# Reading a Nanobody Interface on Glutaredoxin

The target is glutaredoxin, a small redox protein, though the chain shown may be only one of its domains. The binder is a nanobody, which meets its target mainly through three loops: CDR1, CDR2 and CDR3. Residues are numbered sequentially along each chain shown.

Target, glutaredoxin: METIDKIKQQIAENTILLYMKGSPKLPSCGFSSQASQALMACGEKFAYVDILQNPDIRAELPKYAQWPTFPQLWVEGELIGGCDIILEMFQKGELQPLIKEAAARNEGDAE
Binder, starting nanobody: QVQLVESGGGLVQPGRSLRLSCAASGYTISRGTMAWYRQAPGKQRELVASINLVDRTNYADSVKGRFTISRDNGKNTVYLQMNSLKPEDTAVYYCNVMYRDYWGQGTQVTVSS

The two are predicted to dock like this:
């Protein structure tokens, strides 16, 4: 499977997906730590990909996304943004509703 | 089904302005990243501008300061304001839902004296 096909599959199969350095339990940089903490505070399950353990994805995702940095939050196939956008939306109370609505749409959704 | 319909293309003189519109149906543009691409004859399609769900924009270097992407969520329509047009801007311009492979049919922009 080509790396781009793997990325598309991950984004399609995971309603809420965080590409990050490390894992939510053991983040490897401050930006990934802050982003994952904000996302965890939203109270819905999410998938992650540790790009330090996936160098093919680390190399290709910025080109596909037209977004050069990590972390990257993807929701329902859309790139929400990186750490600064995630934190801004969280602080404004905008992130949690977006996450909750996405999770609710995913339940029983057979599109 | 998703439809994207571009309009506003045409023939204009260098230095003039043109505004492209992209009316969407079957997709709510406020929930994703909308983009304009262009393709000149013999060249690969290139990203011109994008706008994400929080209205953060991105532009190709060749159009920065001259082009502005915007949207009206109430009309479900995306715009590309193109100022100070140059012959190098001549291309077919496409509206796109960036990560979902939904494309319009394109609208021709020709910049010539």
């Amino acid at each position: 499977m080509e790396t781009i096909d793997k990325i598309k599959q991950q984004i399609a199969e995971n309603t809420i997906l965080l590409y990050m350095k490390g894992s939510p339990k053991l983040p490897s940089c401050g930006f990934s730590s802050q982003a994952s903490q904000a996302l965890m505070a939203c109270g819905e399950k999410f998938a992650y990909v540790d790009i330090l353990q996936n160098p093919d994805i680390r190399a290709e995702l910025p080109k596909y996304a037209q977004w050069p940095t990590f972390p990257q939050l993807w929701v329902e196939g859309e790139l929400i943004g990186g750490c600064d956008i995630i934190l801004e939306m969280f602080q404004k109370g905008e992130l949690q509703p977006l996450i909750k609505e996405a999770a609710a749409r995913n339940e029983g959704d057979a599109e | 089904q998703v439809q994207l319909v571009e309009s506003g293309g045409g023939l204009v003189q260098p230095g003039r302005s043109l505004r492209l519109s992209c009316a969407a149906s079957g997709y709510t543009i406020s929930r994703g990243t909308m983009a304009w691409y262009r393709q000149a004859p013999g060249k690969q399609r290139e990203l011109v501008a994008s706008i994400n769900l929080v209205d953060r924009t991105n532009y190709a270097d060749s159009v920065k300061g001259r082009f502005t992407i915007s949207r009206d969520n109430g009309k479900n329509t995306v715009y590309l304001q193109m100022n100070s047009l140059k012959p190098e801007d001549t291309a077919v311009y496409y509206c796109n839902v960036m990560y979902r492979d939904y494309w319009g049919q394109g609208t021709q922009v020709t910049v010539s004296s």

The structures and outcomes below are all model-based predictions; no experiment has tested any of them.

The site on the target mixes greasy and charged surface. Tyr64, Ala65, Gln66, Trp67, Trp74, Leu79, Ile80, Ile85 and Met89 offer mostly hydrophobic contact, while Glu76, Glu78 and Asp84 bring negative charge and Arg105 brings positive charge. In the starting model, the binder's Tyr99 and Arg100 (CDR3) reach Ala65 and Glu78, Arg56 (CDR2) pairs with Asp84, and Tyr27 (CDR1) hydrogen-bonds to Glu78.

Each variant is compared with the reference, the best design so far. The reference is at first the starting nanobody.

## Tyr99 to Phe

Problem: Binder Tyr99, in CDR3, packs on target Ala65, Trp74 and Leu79, and its side chain hydrogen-bonds to the backbone of Ala65. Is Tyr99 to Phe bad news for binding?

Solution: It is neutral news: predicted binding stays about the same, and the reference is unchanged. Phe99 gives up the hydrogen bond but keeps the packing and adds Tyr64 to it. The likely reason is that the aromatic ring matters more here than the hydroxyl.

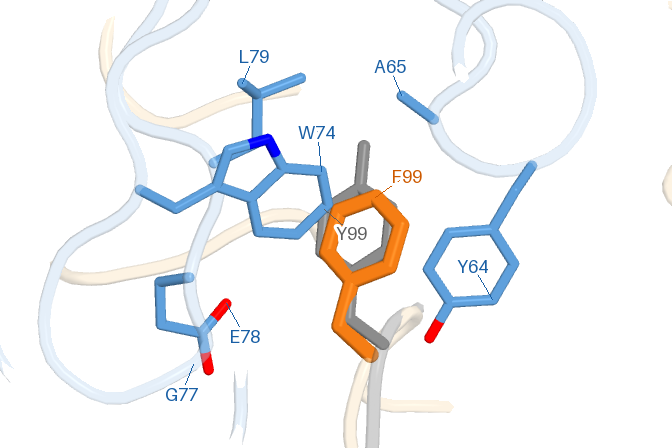
Tyr99 to Phe in close-up, with the old side chain gray, the new one orange and target residues, including Ala65, Trp74 and Leu79, blue. Throughout, dashed lines are the polar contacts of just the one model drawn; only those that persist from model to model count as bonds in the text.

## Asn52 to Phe

Problem: Binder Asn52, in CDR2, only grazes target Ile80 and Ile85. Predict the outcome of Asn52 to Phe on complex formation with the target.

Solution: Complex formation is predicted to be strongly favoured, and Phe52 enters the reference. The new side chain packs on Gln66, Trp67 and Leu79. Elsewhere, binder Asn58 gains a hydrogen bond to the backbone of Gln66, and binder Arg31 no longer sits close to the like-charged Arg105. A plausible reason for the gain is that a large aromatic suits this greasy patch better than a small polar group.

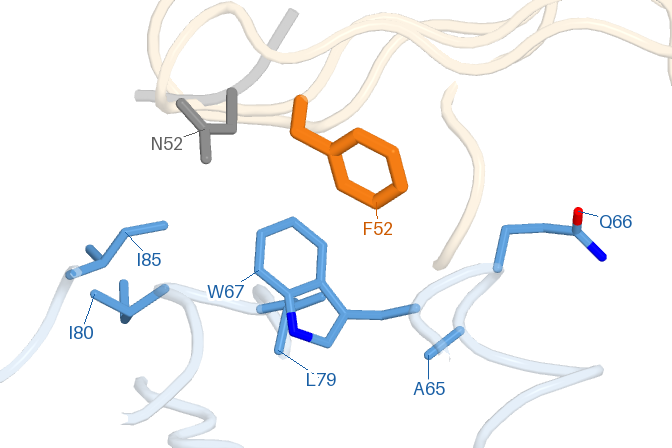
Asn52 to Phe, shown with target Gln66, Trp67, Leu79 and neighbouring residues.

## Tyr99 to Ala

Problem: The reference still has Tyr99, now packed on target Tyr64, Ala65, Trp74 and Leu79, with its hydrogen bond to the backbone of Ala65. Is Tyr99 to Ala likely to be harmful to binding?

Solution: Yes, it is predicted to be severely harmful, so Tyr99 stays. The model cannot place Ala99 reliably, so its contacts can't be read in detail. Still, a lone methyl group is probably too small to replace the ring's packing.

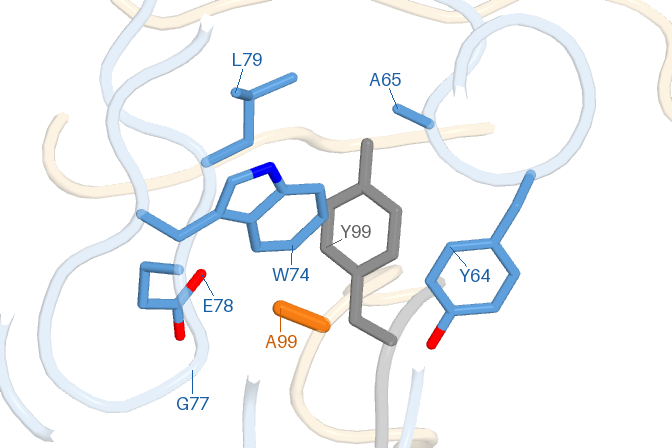
Tyr99 to Ala, shown with target Tyr64, Ala65, Trp74 and Leu79 among the residues drawn.

## Leu53 to Ile

Problem: Binder Leu53, in CDR2, makes only light contact with target Glu78, Leu79 and Ile80. True or false: Leu53 to Ile makes the nanobody a weaker binder of the target.

Solution: False; it is predicted to become a stronger binder, and Ile53 joins the reference. Ile53 packs on Glu78. The two side chains are equal in size and both greasy, so the contacts give only a thin explanation; the different branching may simply fit better.

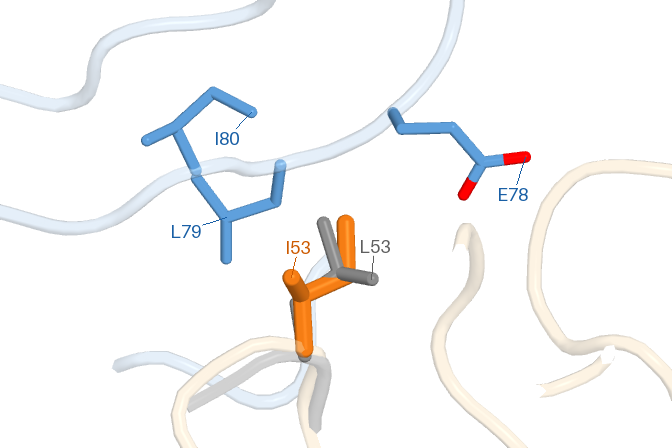
Leu53 to Ile, shown with target Glu78, Leu79 and Ile80.

## Tyr27 to Gln with Arg100 to Asn

Problem: Two binder residues that reach target Glu78 change together. Tyr27, in CDR1, hydrogen-bonds to it. Arg100, in CDR3, forms a salt bridge with it and also hydrogen-bonds to the backbone of Glu76. Is this pair of edits bad news for binding?

Solution: Yes, binding is predicted to suffer badly, and the reference keeps both residues. Gln27 finds no lasting contact, while Asn100 keeps only a hydrogen bond to Glu78. The loss of Arg100's positive charge beside an acidic residue probably contributes, but the pair doesn't show how much each edit costs.

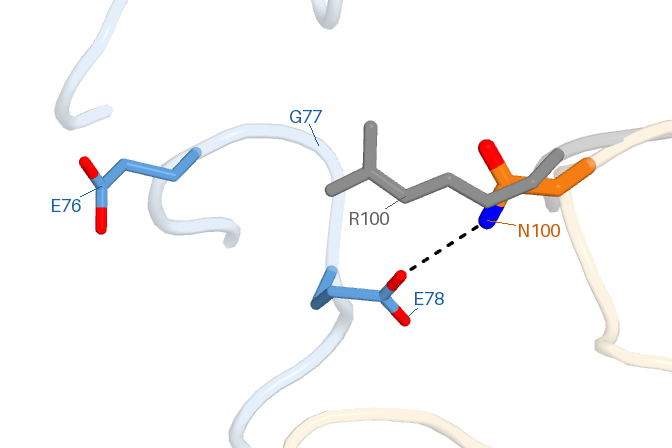
The Arg100 to Asn edit, shown with target Glu76, Gly77 and Glu78.

## Tyr99 to Ile

Problem: Binder Tyr99 is replaced again, this time by a greasy side chain without a ring. Predict the outcome of Tyr99 to Ile on complex formation with the target.

Solution: Complex formation is predicted to be strongly disfavoured, and Tyr99 remains. Ile99 has no dependable position in the model, whereas Tyr99 packs on Tyr64, Ala65, Trp74 and Leu79. Greasiness alone seems not to be enough here, which fits a need for an aromatic ring.

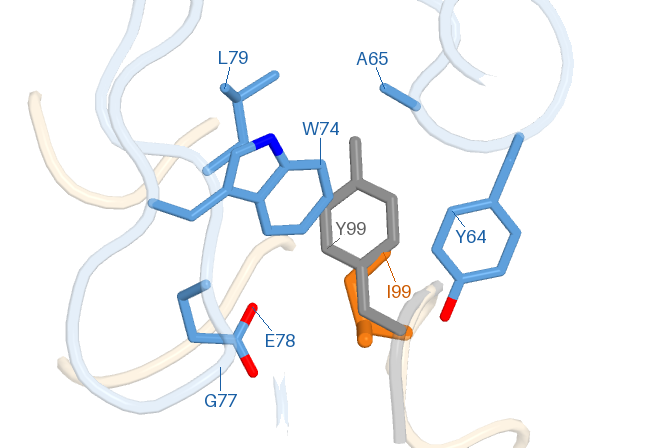
Tyr99 to Ile, shown with target Tyr64, Ala65, Trp74 and Leu79 among the residues drawn.

## Ile53 to Tyr with Val54 to Ala

Problem: Two neighbours in the binder's CDR2 change together. Ile53 packs on target Glu78, and Val54 packs on Ile85. Is the pair likely to be harmful to binding?

Solution: No, it is predicted to be beneficial, and Tyr53 and Ala54 both enter the reference. Tyr53 now packs on Ile80 and Met89, and the smaller Ala54 still packs on Ile85. Asn58 loses its hydrogen bond to the backbone of Gln66. Tyr53's wider greasy contact may outweigh that loss, though the gain belongs to the pair.

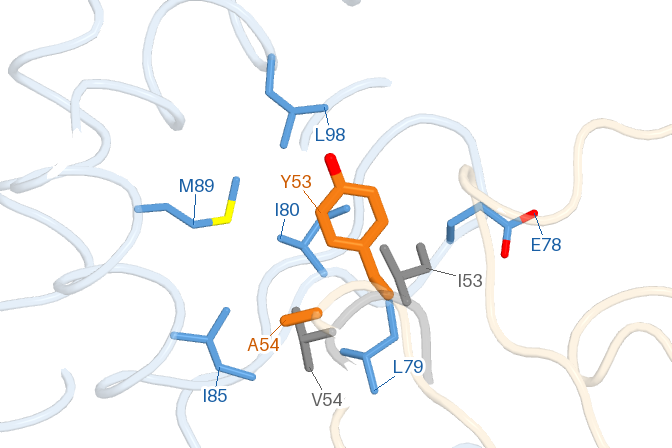
Ile53 to Tyr and Val54 to Ala, shown with target Ile80, Ile85, Met89 and nearby residues.

## Arg31 to Lys

Problem: Binder Arg31, in CDR1, lies close to target Arg105, and both are positively charged. True or false: Arg31 to Lys makes the nanobody a weaker binder of the target.

Solution: False; predicted binding barely shifts, and Arg31 stays in the reference. Lys31 has only a faint contact with Glu78. The edit swaps one positive charge for another at a place with little favourable contact, which probably explains the small effect.

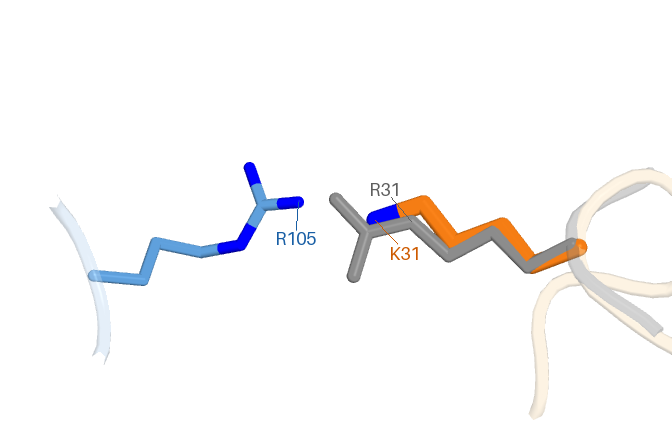
Arg31 to Lys, shown with target Arg105.

## Gly32 to Tyr with Tyr53 to Trp

Problem: Binder Gly32, in CDR1, just brushes target Glu78, while Tyr53, in CDR2, packs on Ile80 and Met89. Both become larger aromatics. Is this pair bad news for binding?

Solution: Yes, binding is predicted to drop sharply, and neither edit is kept. Neither Tyr32 nor Trp53 settles into a trustworthy position, so Tyr53's packing has no clear replacement. Added bulk may be the trouble, but the model can't say which residue is responsible.

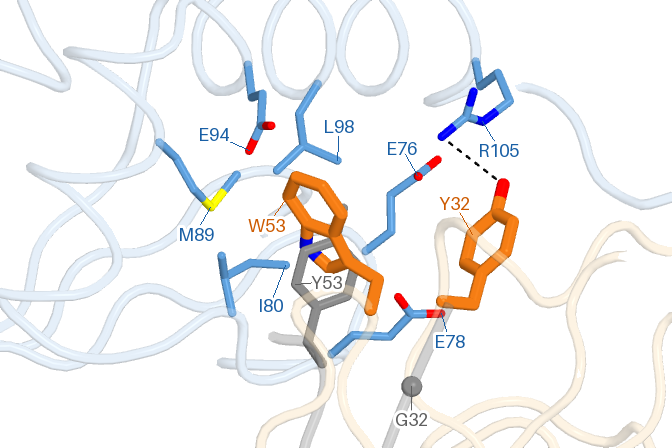
Gly32 to Tyr and Tyr53 to Trp, shown with target Glu78, Ile80, Met89 and surrounding residues.

## Tyr99 to Ser

Problem: Serine keeps a hydroxyl at binder position 99 but has no ring. Predict the outcome of Tyr99 to Ser on complex formation with the target.

Solution: Complex formation is predicted to be strongly disfavoured, and Tyr99 is retained. Ser99 hydrogen-bonds to Glu78 but loses the packing on Tyr64, Ala65, Trp74 and Leu79. Binder Tyr37 and Ser50 gain hydrogen bonds to Gln66, and Met98 packs on Ala65, while Arg100 loses its bond to the backbone of Glu76. The new polar contacts apparently don't make up for the missing ring.

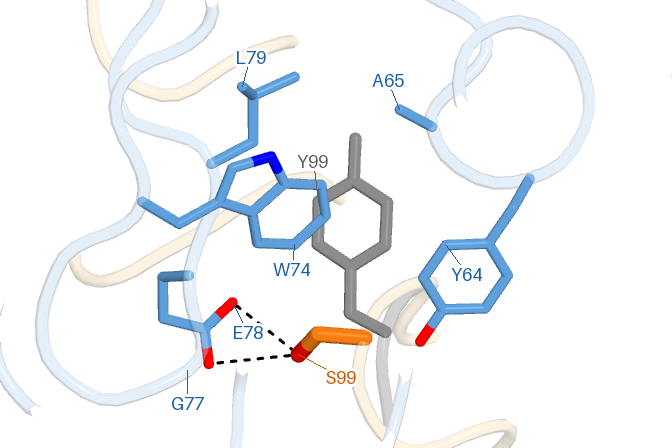
Tyr99 to Ser, shown with target Ala65, Trp74, Glu78, Leu79 and neighbours.

## Arg100 to Ala

Problem: Binder Arg100 now changes alone, with its salt bridge to target Glu78 and its hydrogen bond to the backbone of Glu76 at stake. Is Arg100 to Ala likely to be harmful to binding?

Solution: Yes, it is predicted to be harmful, and Arg100 stays. Ala100 makes no lasting contact with the target. With neither charge nor polar reach, it probably leaves the acidic Glu78 without its partner.

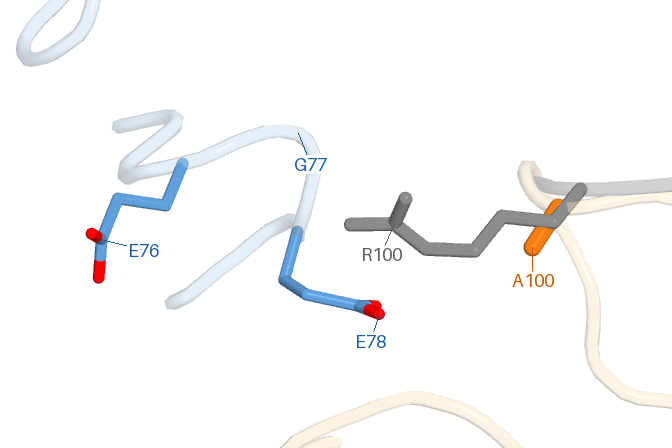
Arg100 to Ala, shown with target Glu76, Gly77 and Glu78.

## Tyr53 to Arg with Ala54 to Ile

Problem: In the binder's CDR2, Tyr53 packs on target Ile80 and Met89, and Ala54 packs on Ile85. True or false: changing them to Arg and Ile makes the nanobody a weaker binder.

Solution: True, it is predicted to become weaker, and the reference keeps Tyr53 and Ala54. Arg53 holds Ile80 but loses Met89. Ile54 packs on Trp67 as well as Ile85, yet Arg56 no longer packs on Ile85. Asn58 regains its bond to the backbone of Gln66, and Arg31 moves out of Arg105's reach. The larger Ile54 may crowd Arg56, but the two edits can't be separated here.

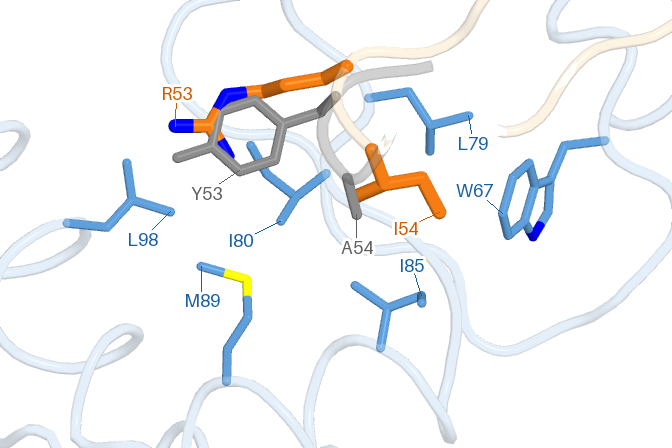
Tyr53 to Arg and Ala54 to Ile, shown with target Trp67, Ile80, Ile85, Met89 and nearby residues.

## Met98 to Gly

Problem: Binder Met98, in CDR3, packs on target Gln66. Is Met98 to Gly bad news for binding?

Solution: Yes, binding is predicted to suffer greatly, and Met98 stays. Gly98 has no side chain to pack on Gln66 and makes only slight contact with Glu78. The lost packing is the likely cause, perhaps along with a more flexible loop.

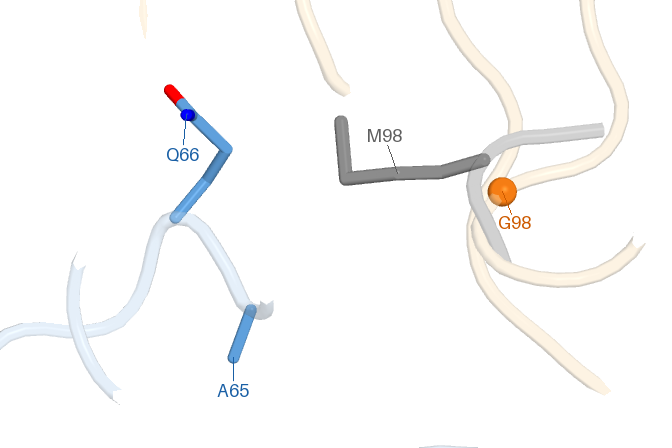
Met98 to Gly, shown with target Ala65 and Gln66.

## Thr33 to Arg

Problem: Binder Thr33, in CDR1, lightly touches target Glu78 and Leu79. Predict the outcome of Thr33 to Arg on complex formation with the target.

Solution: Complex formation is predicted to be strongly disfavoured, and Thr33 remains. Arg33 hydrogen-bonds to the backbone of Ala65, but the surroundings pay for it: Phe52 loses its packing on Gln66, Ala54 its packing on Ile85, and Arg56 its salt bridge with Asp84. A long, charged side chain probably disturbs its neighbours here.

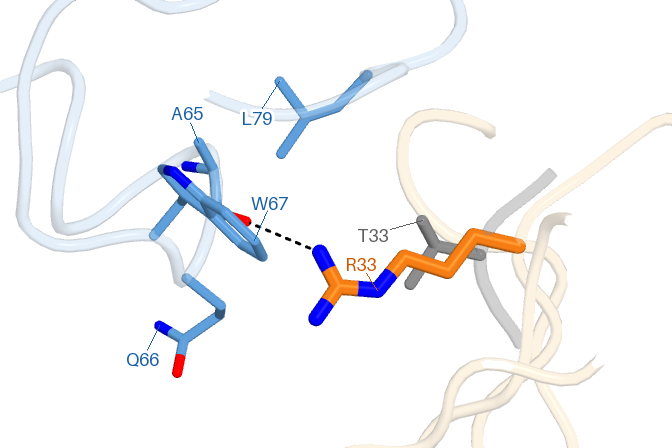
Thr33 to Arg, shown with target Ala65, Gln66, Trp67 and Leu79.

## Tyr53 to Arg with Met98 to Arg

Problem: Two binder residues that pack on the target become charged: Tyr53, against Ile80 and Met89, and Met98, against Gln66. Is this pair likely to be harmful to binding?

Solution: Yes, it is predicted to be severely harmful, and neither edit is carried forward. Arg53 keeps only Ile80, while Arg98 swaps its packing for a hydrogen bond to the backbone of Tyr64. Asn58 also regains its bond to the backbone of Gln66. Charge probably suits these packed positions poorly, though the blame can't be divided.

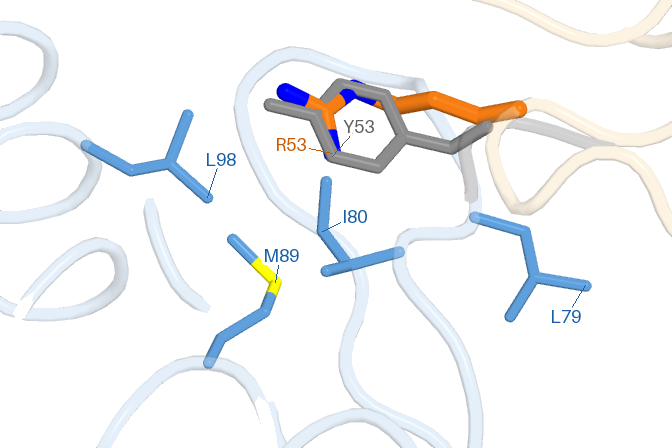
The Tyr53 to Arg edit, shown with target Leu79, Ile80, Met89 and Leu98.

## Thr33 to Val

Problem: Valine is close to threonine in size but lacks its hydroxyl. True or false: Thr33 to Val makes the nanobody a weaker binder of the target.

Solution: True, it is predicted to become much weaker, and Thr33 stays. Yet the backbone of Val33 hydrogen-bonds to Glu78, and the only listed loss is Arg56's packing on Trp67. These contacts don't account for so large a drop.

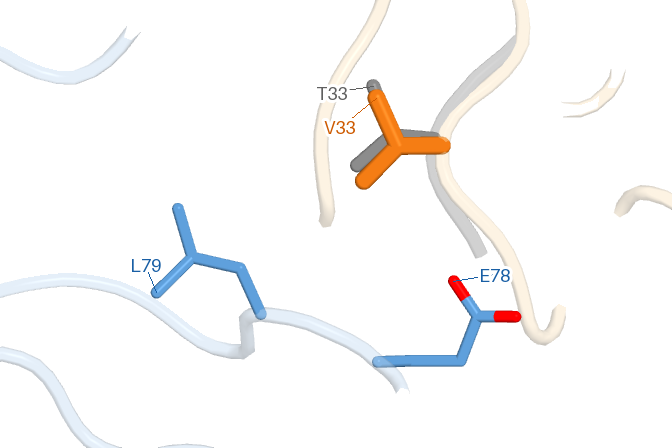
Thr33 to Val, shown with target Glu78 and Leu79.

## Ala54 to Ile

Problem: Binder Ala54 now changes alone, beside target Ile85. Is Ala54 to Ile bad news for binding?

Solution: Yes, binding is predicted to suffer, and Ala54 stays. Ile54 still packs on Ile85, but Arg56 loses both its packing there and its salt bridge with Asp84. The extra bulk probably interferes with Arg56.

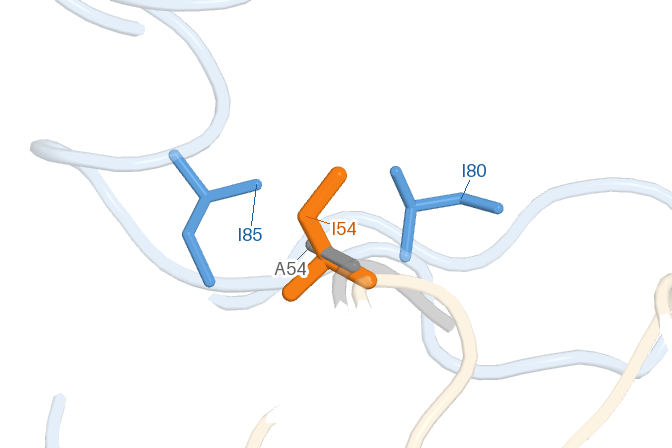
Ala54 to Ile, shown with target Ile80 and Ile85.

## The overall best design

The best design overall carries Phe52, Tyr53 and Ala54, and its predicted binding is far stronger than the starting nanobody's.

Final nanobody: QVQLVESGGGLVQPGRSLRLSCAASGYTISRGTMAWYRQAPGKQRELVASIFYADRTNYADSVKGRFTISRDNGKNTVYLQMNSLKPEDTAVYYCNVMYRDYWGQGTQVTVSS

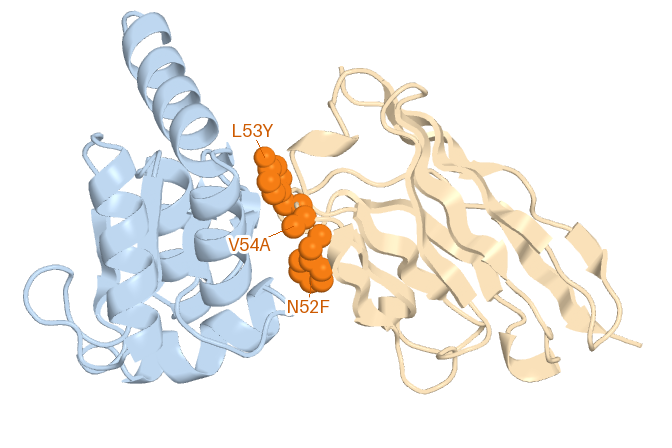
The whole final complex, with the target pale blue, the binder pale orange and the side chains that differ from the start shown as orange spheres.

## What this target wants from a binder

The predictions favour an aromatic side chain at position 99, set among Tyr64, Ala65, Trp74 and Leu79. Phe does about as well as Tyr, while Ala, Ile and Ser all fail badly. They also favour Phe at 52, against Gln66, Trp67 and Leu79.

At 100, a positive charge facing Glu78 is favoured; losing it is costly even when nothing else changes. Met98 should keep its packing on Gln66, since Gly is much worse, and Arg did poorly in a pair.

In CDR2, Tyr53 and Ala54 work well together. A small residue at 54 seems to leave room for Arg56 to reach Asp84, and Ile there is worse. Arg and Trp at 53 appeared only in losing pairs, so the case against them is weaker.

Thr33 is best left alone: both Arg and Val are much worse, the latter for unclear reasons. Position 31 tolerates Arg or Lys. Above all, avoid trading greasy packing for a new polar contact, and avoid bulk that pulls neighbours off the target.